# Case Study: A Helical Minibinder on the Acidic Helix and Hydrophobic Edge of a JAB Domain

The target is a JAB domain-containing protein from Methanobacteriales, and the binder is a minibinder of 64 residues.

Target sequence: MGLIERILDFMGVKPVRRVLIDSDVIEEALEIARRSHPHEFVALLEGKQEGDALHITGLIFLPSRTSDEGAVMDVLMLPPFTGTVGSVHSHPGPSNLPSGADMQFFSKNGLFHMIIAHPYTVETIAAYTRQGVPVGFEVV

Starting binder sequence: MSEIDEAVANLVEILADLISRGYAKPRNARRFLRFLEQAIPRMEDPEEREAYEQAKATLEAAMQ

Folding the sequences together gives this model.
């Protein structure tokens, strides 16, 4: 345990060690992705940190990742994170690996990110940190 | 501009369908209604504004 980690722990700042996702969030995301096919579905993840666990409880749907019209961006509160902790989007192909554009999007949109690939089942979900490093999650 | 409008219309139709089938939670639809309510008065193009008003009405009907 490094010095910085010891200081953060002493101050009561906890790193995220677990990601918990409500089952209805997963079910909704998969169904939206299927219904959107072959178009990409994109949403922000709503959640909060509970101790060392990040608990994801909802979706905030976006019209597209390139929704840069002033009115859309103002309403969706981009770039500040008020209750949003990450993102999820779908790929119309079989790969759930992030592209360069995905990596840019991850860096701007929170701590935890999911990609759902065709055919949009739980098995096609991959999750990543802000830096695009694979990370796990638990469905609750 | 027209790509974004198509995406909004498509998302509204999907949300309305999912709500009618019991798949979507009302809070997601309410958030998107709030987006539409905020966006519509800021639109300069009357045809675009009308399309968004129609999308809003569609979503409101599905929620009630």
């Amino acid at each position: 345990m490094g010095l910085i980690e010891r200081i953060l722990d002493f101050m009561g700042v906890k790193p995220v060690r677990r990601v918990l996702i409500d089952s209805d969030v997963i079910e909704e995301a998969l169904e939206i992705a299927r219904r959107s096919h072959p178009h990409e579905f994109v949403a922000l993840l709503e959640g909060k940190q509970e101790g060392d666990a990040l608990h994801i409880t909802g979706l905030i749907f976006l019209p597209s990742r390139t929704s840069d019209e002033g009115a859309v961006m103002d309403v969706l509160m981009l770039p500040p994170f008020t209750g949003t902790v990450g993102s999820v989007h779908s790929h119309p192909g079989p790969s759930n690996l992030p592209s360069g554009a995905d990596m840019q999007f991850f860096s701007k949109n929170g701590l935890f990110h999911m990609i759902i690939a065709h055919p949009y089942t739980v098995e096609t979900i991959a999750a990543y940190t802000r830096q695009g490093v694979p990370v796990g999650f638990e469905v609750v | 501009m027209s790509e974004i409008d198509e995406a909004v219309a498509n998302l509204v139709e999907i949300l309305a369908d999912l709500i009618s089938r019991g798949y979507a939670k009302p809070r997601n639809a309410r958030r998107f209604l709030r987006f539409l309510e905020q966006a519509i008065p800021r639109m300069e193009d009357p045809e675009e504004r009308e399309a968004y008003e129609q999308a809003k009405a569609t979503l409101e009907a599905a929620m009630q």

All structures and binding effects described here are predictions from computation; none has been measured.

The site combines two kinds of surface. One is a target helix carrying Asp24, Glu28 and Glu31, with Ile32 and Arg35 further along. The other is hydrophobic: the strand residues Leu59, Ile60 and Phe61, followed by Leu62 and Pro63 in a loop.

The starting binder meets this site with two helices and the loop between them. On its first helix, Ala7 and Val8 rest against the target's Pro63, Leu11 and Leu15 against Phe61, and Ile14 against Arg35 and Ser36, while Asp17 forms a salt bridge with Arg35. In the loop, Tyr23 lies on Glu31 and Lys25 pairs with Asp24. On the second helix, Arg27 and Arg31 form salt bridges with Glu46, and Asn28 sits between them and the target's acidic helix.

## The second helix and the neighbouring loop

The first round makes two mutations on the binder's second helix, Asn28→Leu and Arg31→Met. With both in this binder, predicted binding to the target goes down, and the template is kept. In the template, Asn28 hydrogen-bonds to the target's Glu28 and touches Leu59 and Phe61, while Arg31 pairs with Glu46 and lies on Ile60. The variant's modelled pose is too uncertain to show what replaces these contacts. A likely reason is that two uncharged, nonpolar side chains cannot satisfy the acids that the originals face, though the round cannot say which mutation matters more.

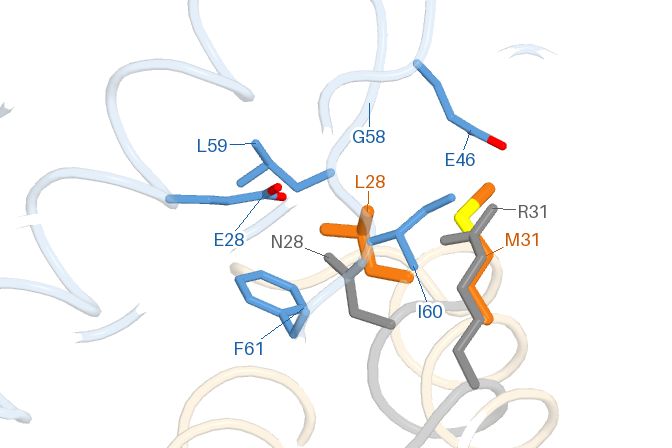
Asn28→Leu and Arg31→Met in the binder, with old side chains in gray, new ones in orange and target residues, including Glu28, Glu46 and Phe61, in blue. Dashes in these pictures mark polar contacts in a single prediction; the text counts only contacts that most of the models share.

The next round moves to the loop, with Lys25→Leu. Binding-wise, the variant is predicted to be about unchanged, and the template stays as it is. Lys25 makes a salt bridge with the target's Asp24 and packs against it, so a loss might be expected when the charge goes. None is predicted, and without a reliable pose for Leu25 the contacts do not explain why. A salt bridge seen in a model is not always worth much, perhaps because charged groups at a surface must give up water to pair.

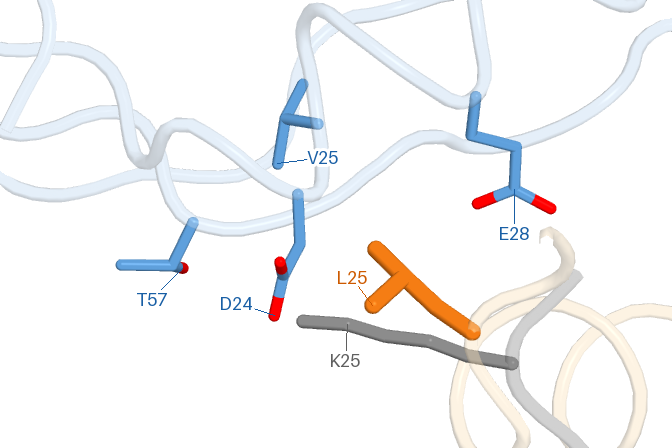
Lys25→Leu in the binder's loop, near the target's Asp24 and Glu28.

Asn28→Leu now returns alone, with Arg31 left in place. The mutated binder is expected to form its complex with the target less readily, so the template stands. This isolates position 28: the leucine is unfavorable even when Arg31 keeps its partners. The new side chain has no dependable modelled position, but it cannot make the hydrogen bond that Asn28 makes to the target's Glu28. That loss probably outweighs any added greasy contact with Leu59 or Phe61.

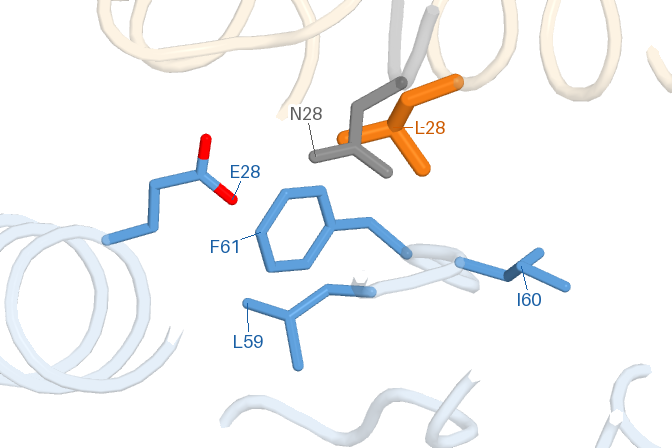
Asn28→Leu alone in the binder, with the target's Glu28, Leu59 and Phe61.

The same position is then given a long, positively charged side chain, Asn28→Arg. With this mutation, predicted binding goes up, and the variant becomes the template. Where Asn28 had one hydrogen bond to the target's Glu28, Arg28 forms salt bridges with both Asp24 and Glu28. Its side chain also hydrogen-bonds to the backbone of Thr57 and still lies against Phe61, although the contact with Leu59 is gone. On the binder's first helix, Leu11 now reaches Leu62 and Pro63 as well, and Leu18 touches Arg35. The inference is simple: a positive charge suits a spot flanked by two acids.

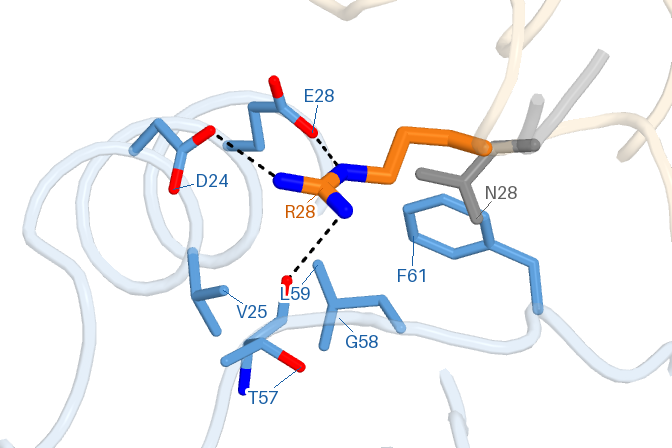
Asn28→Arg in the binder, beside the target's Asp24, Glu28, Thr57 and Phe61.

## The middle of the first helix

Leu11 faces the hydrophobic edge of the site, and this round enlarges it: Leu11→Trp. Binding-wise, the variant is predicted to be impaired, and the template is unchanged. Leu11 nestles against the target's Phe61, Leu62 and Pro63. Tryptophan is also hydrophobic, so polarity is not the obvious problem; its bulk may be more than this closely packed place can take. The model gives no trustworthy position for the new ring, so that remains a guess.

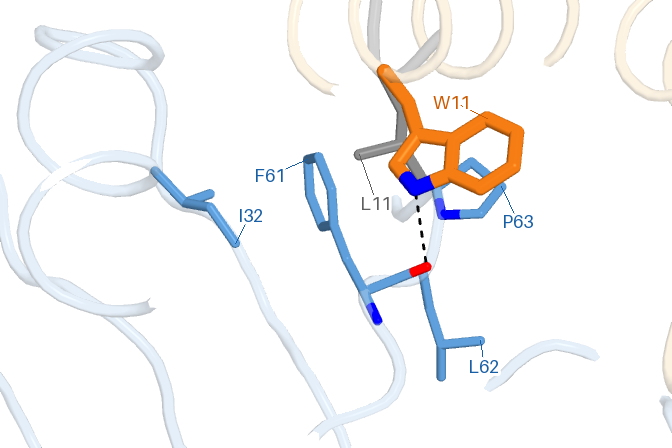
Leu11→Trp on the binder's first helix, facing the target's Phe61, Leu62 and Pro63.

Two mutations follow together, Ile14→His on the first helix and Arg28→Ile on the second. The double variant is expected to form its complex far less readily, and the template is retained. Ile14 packs on the target's Ile32, Arg35 and Ser36, and Arg28 holds the salt bridges to Asp24 and Glu28. No convincing pose emerges for either replacement. Removing the charge at 28 probably hurts, in keeping with the leucine results there, but the share due to histidine at 14 cannot be separated.

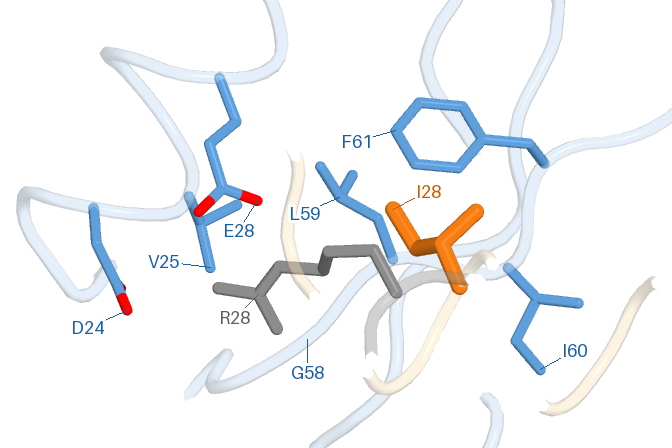
Arg28→Ile from the double variant, laid onto the earlier design's pose near the target's Asp24, Glu28 and Phe61.

## The loop beside Glu31

Attention shifts to the loop again, with Tyr23→Lys. With this mutation, predicted binding goes up, and the lysine joins the template. Both the old and the new side chain pack on the target's Glu31, and no salt bridge appears in the model. Lysine's positive charge sits comfortably near an acid in principle, but the listed contact is the same before and after, so it does not explain the gain.

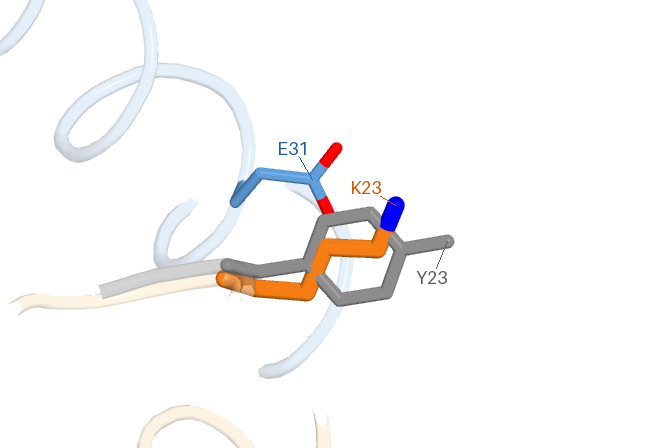
Tyr23→Lys in the binder's loop, against the target's Glu31.

The charge can be tested directly by Lys23→Leu. Binding-wise, this variant is predicted to be about the same, and the template keeps its lysine. Leu23 also packs on the target's Glu31. Since an uncharged chain does about as well, charge is unlikely to be the main benefit of the previous round. Losing the tyrosine's bulky aromatic ring may matter more.

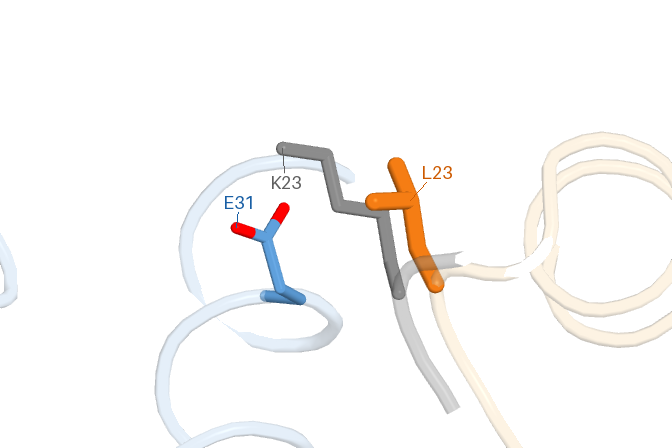
Lys23→Leu in the binder's loop, against the target's Glu31.

## The start of the first helix

Near the binder's amino terminus, the mutation is Ile4→Phe. The mutated binder is expected to form its complex more readily, and it becomes the template. Ile4 touches the target's Val75 and Leu76; Phe4 instead contacts Pro63, Met77 and Leu78. On the second helix, Phe35 exchanges Leu76 for Leu78 and Pro79. A larger, aromatic side chain probably covers more of this hydrophobic surface.

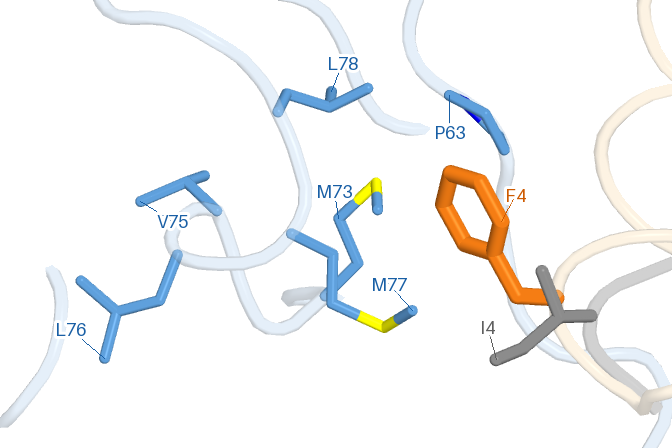
Ile4→Phe on the binder's first helix, among the target's Pro63, Leu76, Met77 and Leu78.

The following round changes two residues on this same stretch, Phe4→His and Ala7→Glu. Predicted binding drops sharply, and the template is kept. Phe4 has the hydrophobic contacts just described, while Ala7 rests on the target's Pro63 and Ser64. The variant's pose is not reliable enough to trace new contacts. Both mutations bring polarity to a largely nonpolar area, which is a reasonable explanation for the pair but not a verdict on either one.

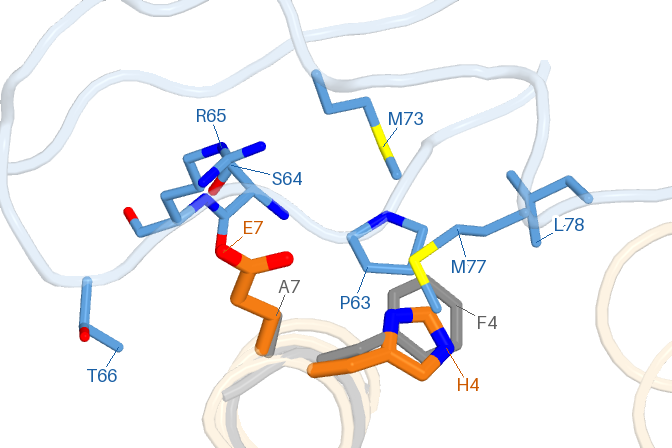
Phe4→His and Ala7→Glu in the binder, laid onto the earlier design's pose near the target's Pro63, Met77 and Leu78.

A gentler change at position 7 comes with one at the start of the second helix: Ala7→Ser and Pro26→Lys. Binding-wise, the variant is predicted to be badly impaired, and the template stays. Ser7 keeps only a faint touch on the target's Pro63 and Ser64, and position 26 has no lasting target contact before or after. Phe4 moves from Met77 and Leu78 to Val72, and Leu11 loses Phe61. The added hydroxyl may suit Pro63 poorly, but so large a fall is not explained by these contacts, and the two mutations cannot be told apart.

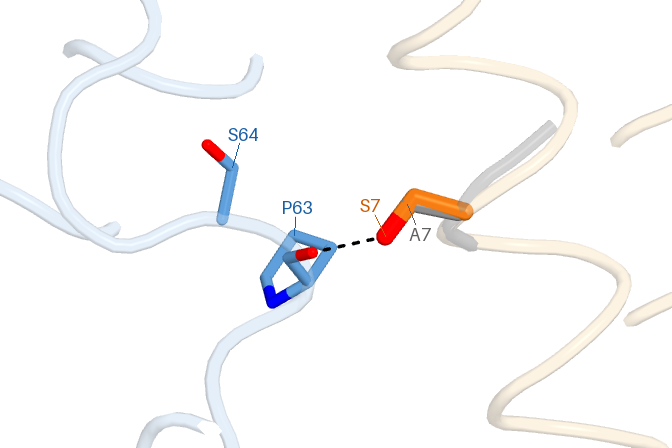
Ala7→Ser on the binder's first helix, with the old binder laid onto the new pose beside the target's Pro63 and Ser64.

## The outer faces of both helices

Further along the second helix, Gln38→Arg is tried. The complex is expected to form about as readily as before, and the template does not change. Gln38 has no steady partner on the target, and Arg38 only grazes Pro79, while Phe4 loses its contact with Leu78. With so little gained at position 38, a flat result is unsurprising.

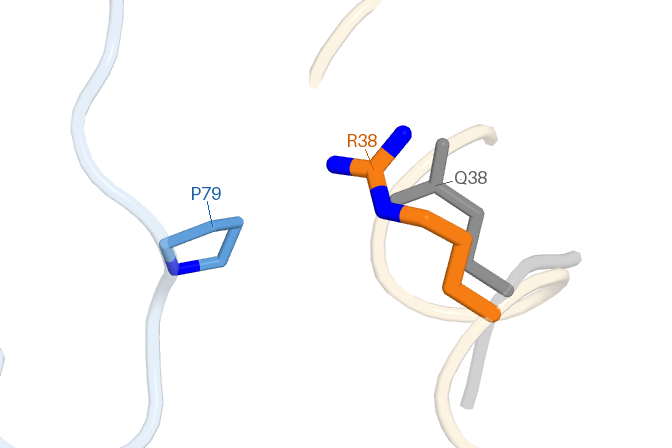
Gln38→Arg on the binder's second helix, near the target's Pro79.

Two buried or paired positions are altered next, Ile14→Gln and Arg27→His. Predicted binding falls by a large margin, and the template survives. Ile14 packs on the target's Ile32, Arg35 and Ser36; Arg27, which pairs with Glu46 in the starting design, now pairs with Asp24. The replacements have no clear modelled placement. Glutamine is more polar than isoleucine, and histidine is a less dependable positive charge than arginine, so either mutation, or both, could be responsible.

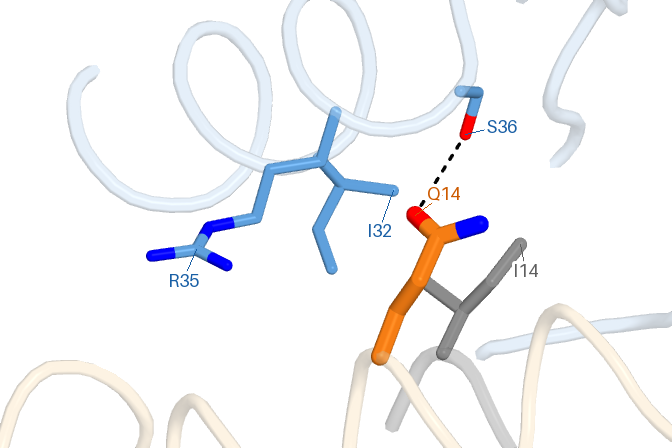
Ile14→Gln on the binder's first helix, near the target's Ile32, Arg35 and Ser36.

Ser20→Glu tests a residue near the end of the first helix. Binding-wise, the variant is predicted to be about unchanged, and the template remains. Neither side chain has a steady target contact, though Phe4 gains one with Asp74. A residue that faces away from the partner can often change, even in charge, at little cost.

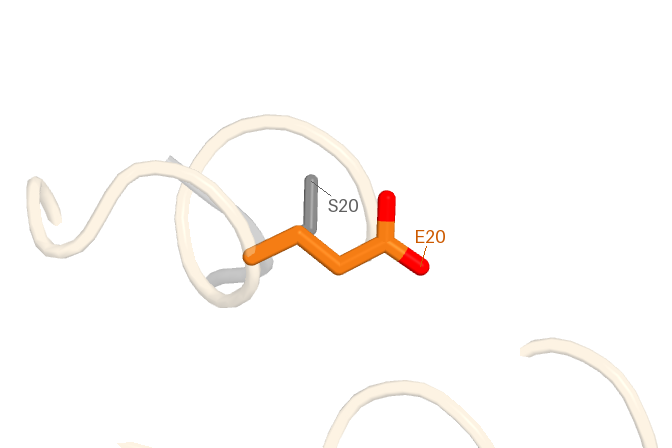
Ser20→Glu on the binder's first helix, with no target residue close enough to be drawn.

## The loop beside Glu28

This round combines Lys23→Leu with Ala24→Glu in the loop. The double variant is expected to form its complex far less readily, so the template holds. Ala24 packs on the target's Glu28; Glu24 puts a second negative charge close to that acid, though it also touches Phe61. Leu23 loses Glu31, and the whole pose shifts. Because Lys23→Leu alone is nearly neutral in an earlier template, repulsion at position 24 is the likelier cause, but the combination may matter too.

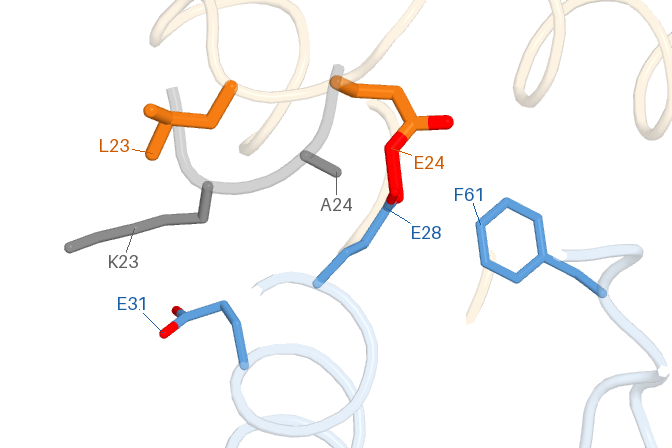
Ala24→Glu and Lys23→Leu in the binder's loop, near the target's Glu28, Glu31 and Phe61.

Position 24 changes again, this time as Ala24→Val, together with Gln38→Arg. With both mutations, predicted binding goes up, and the pair enters the template. Val24 keeps the contact with the target's Glu28 and adds Ile32, while Arg38 now packs on Met77. Phe4 gives up Met77 and Leu78 for Val72, and Phe35 regains Leu76. Gln38→Arg alone is about neutral in this same template, so the extra hydrophobic contact of Val24 is the more likely source of the gain, although the two may work together.

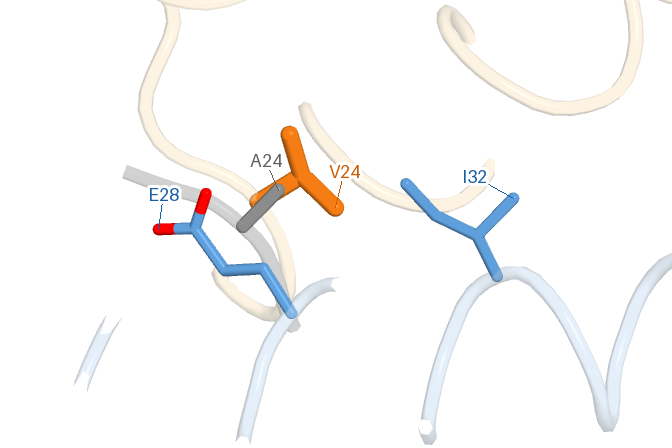
Ala24→Val in the binder's loop, against the target's Glu28 and Ile32.

The last template is the best design overall, and it is predicted to bind far better than the starting one. It carries Ile4→Phe, Tyr23→Lys, Ala24→Val, Asn28→Arg and Gln38→Arg, and its modelled interface is confident.

Final binder sequence: MSEFDEAVANLVEILADLISRGKVKPRRARRFLRFLERAIPRMEDPEEREAYEQAKATLEAAMQ

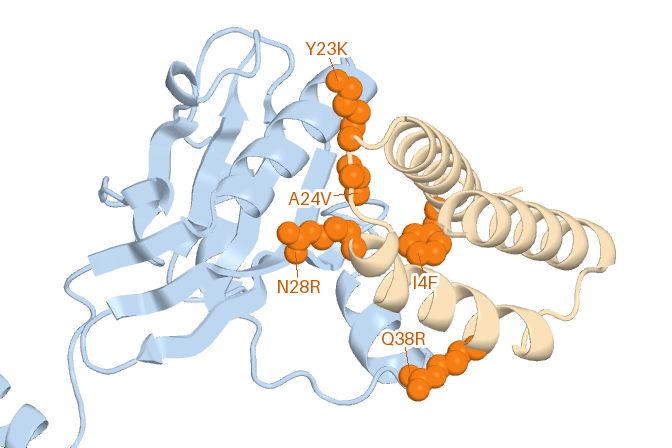
The whole final complex, with the target in pale blue, the binder in pale orange and the side chains that differ from the start as orange spheres.

## What this target wants from a binder

The predictions favor a binder that answers each half of the site in kind. Opposite the target's Asp24 and Glu28, position 28 wants a long, positively charged side chain: arginine improves on asparagine, leucine is worse, and isoleucine appears in a variant that fares far worse. Arg27 and Arg31 are also best kept, since they pair with acids, though each was changed only alongside another residue. Not every charge counts equally, as Lys25 can become leucine with little predicted effect.

Against the hydrophobic edge, the predictions favor phenylalanine at position 4, leucine rather than tryptophan at 11, and small, nonpolar alanine at 7. Isoleucine at 14 looks worth keeping, because both variants with a polar residue there fall far behind. The evidence at 7 and 14 comes only from paired mutations and stays tentative.

In the loop, position 24 appears to want a modest hydrophobic side chain such as valine, and a negative charge beside Glu28 is best avoided. At 23, lysine is favored over tyrosine, with leucine about equal when tested alone. Positions 20 and 38 tolerate the single changes tried, which leaves them freer for other design needs.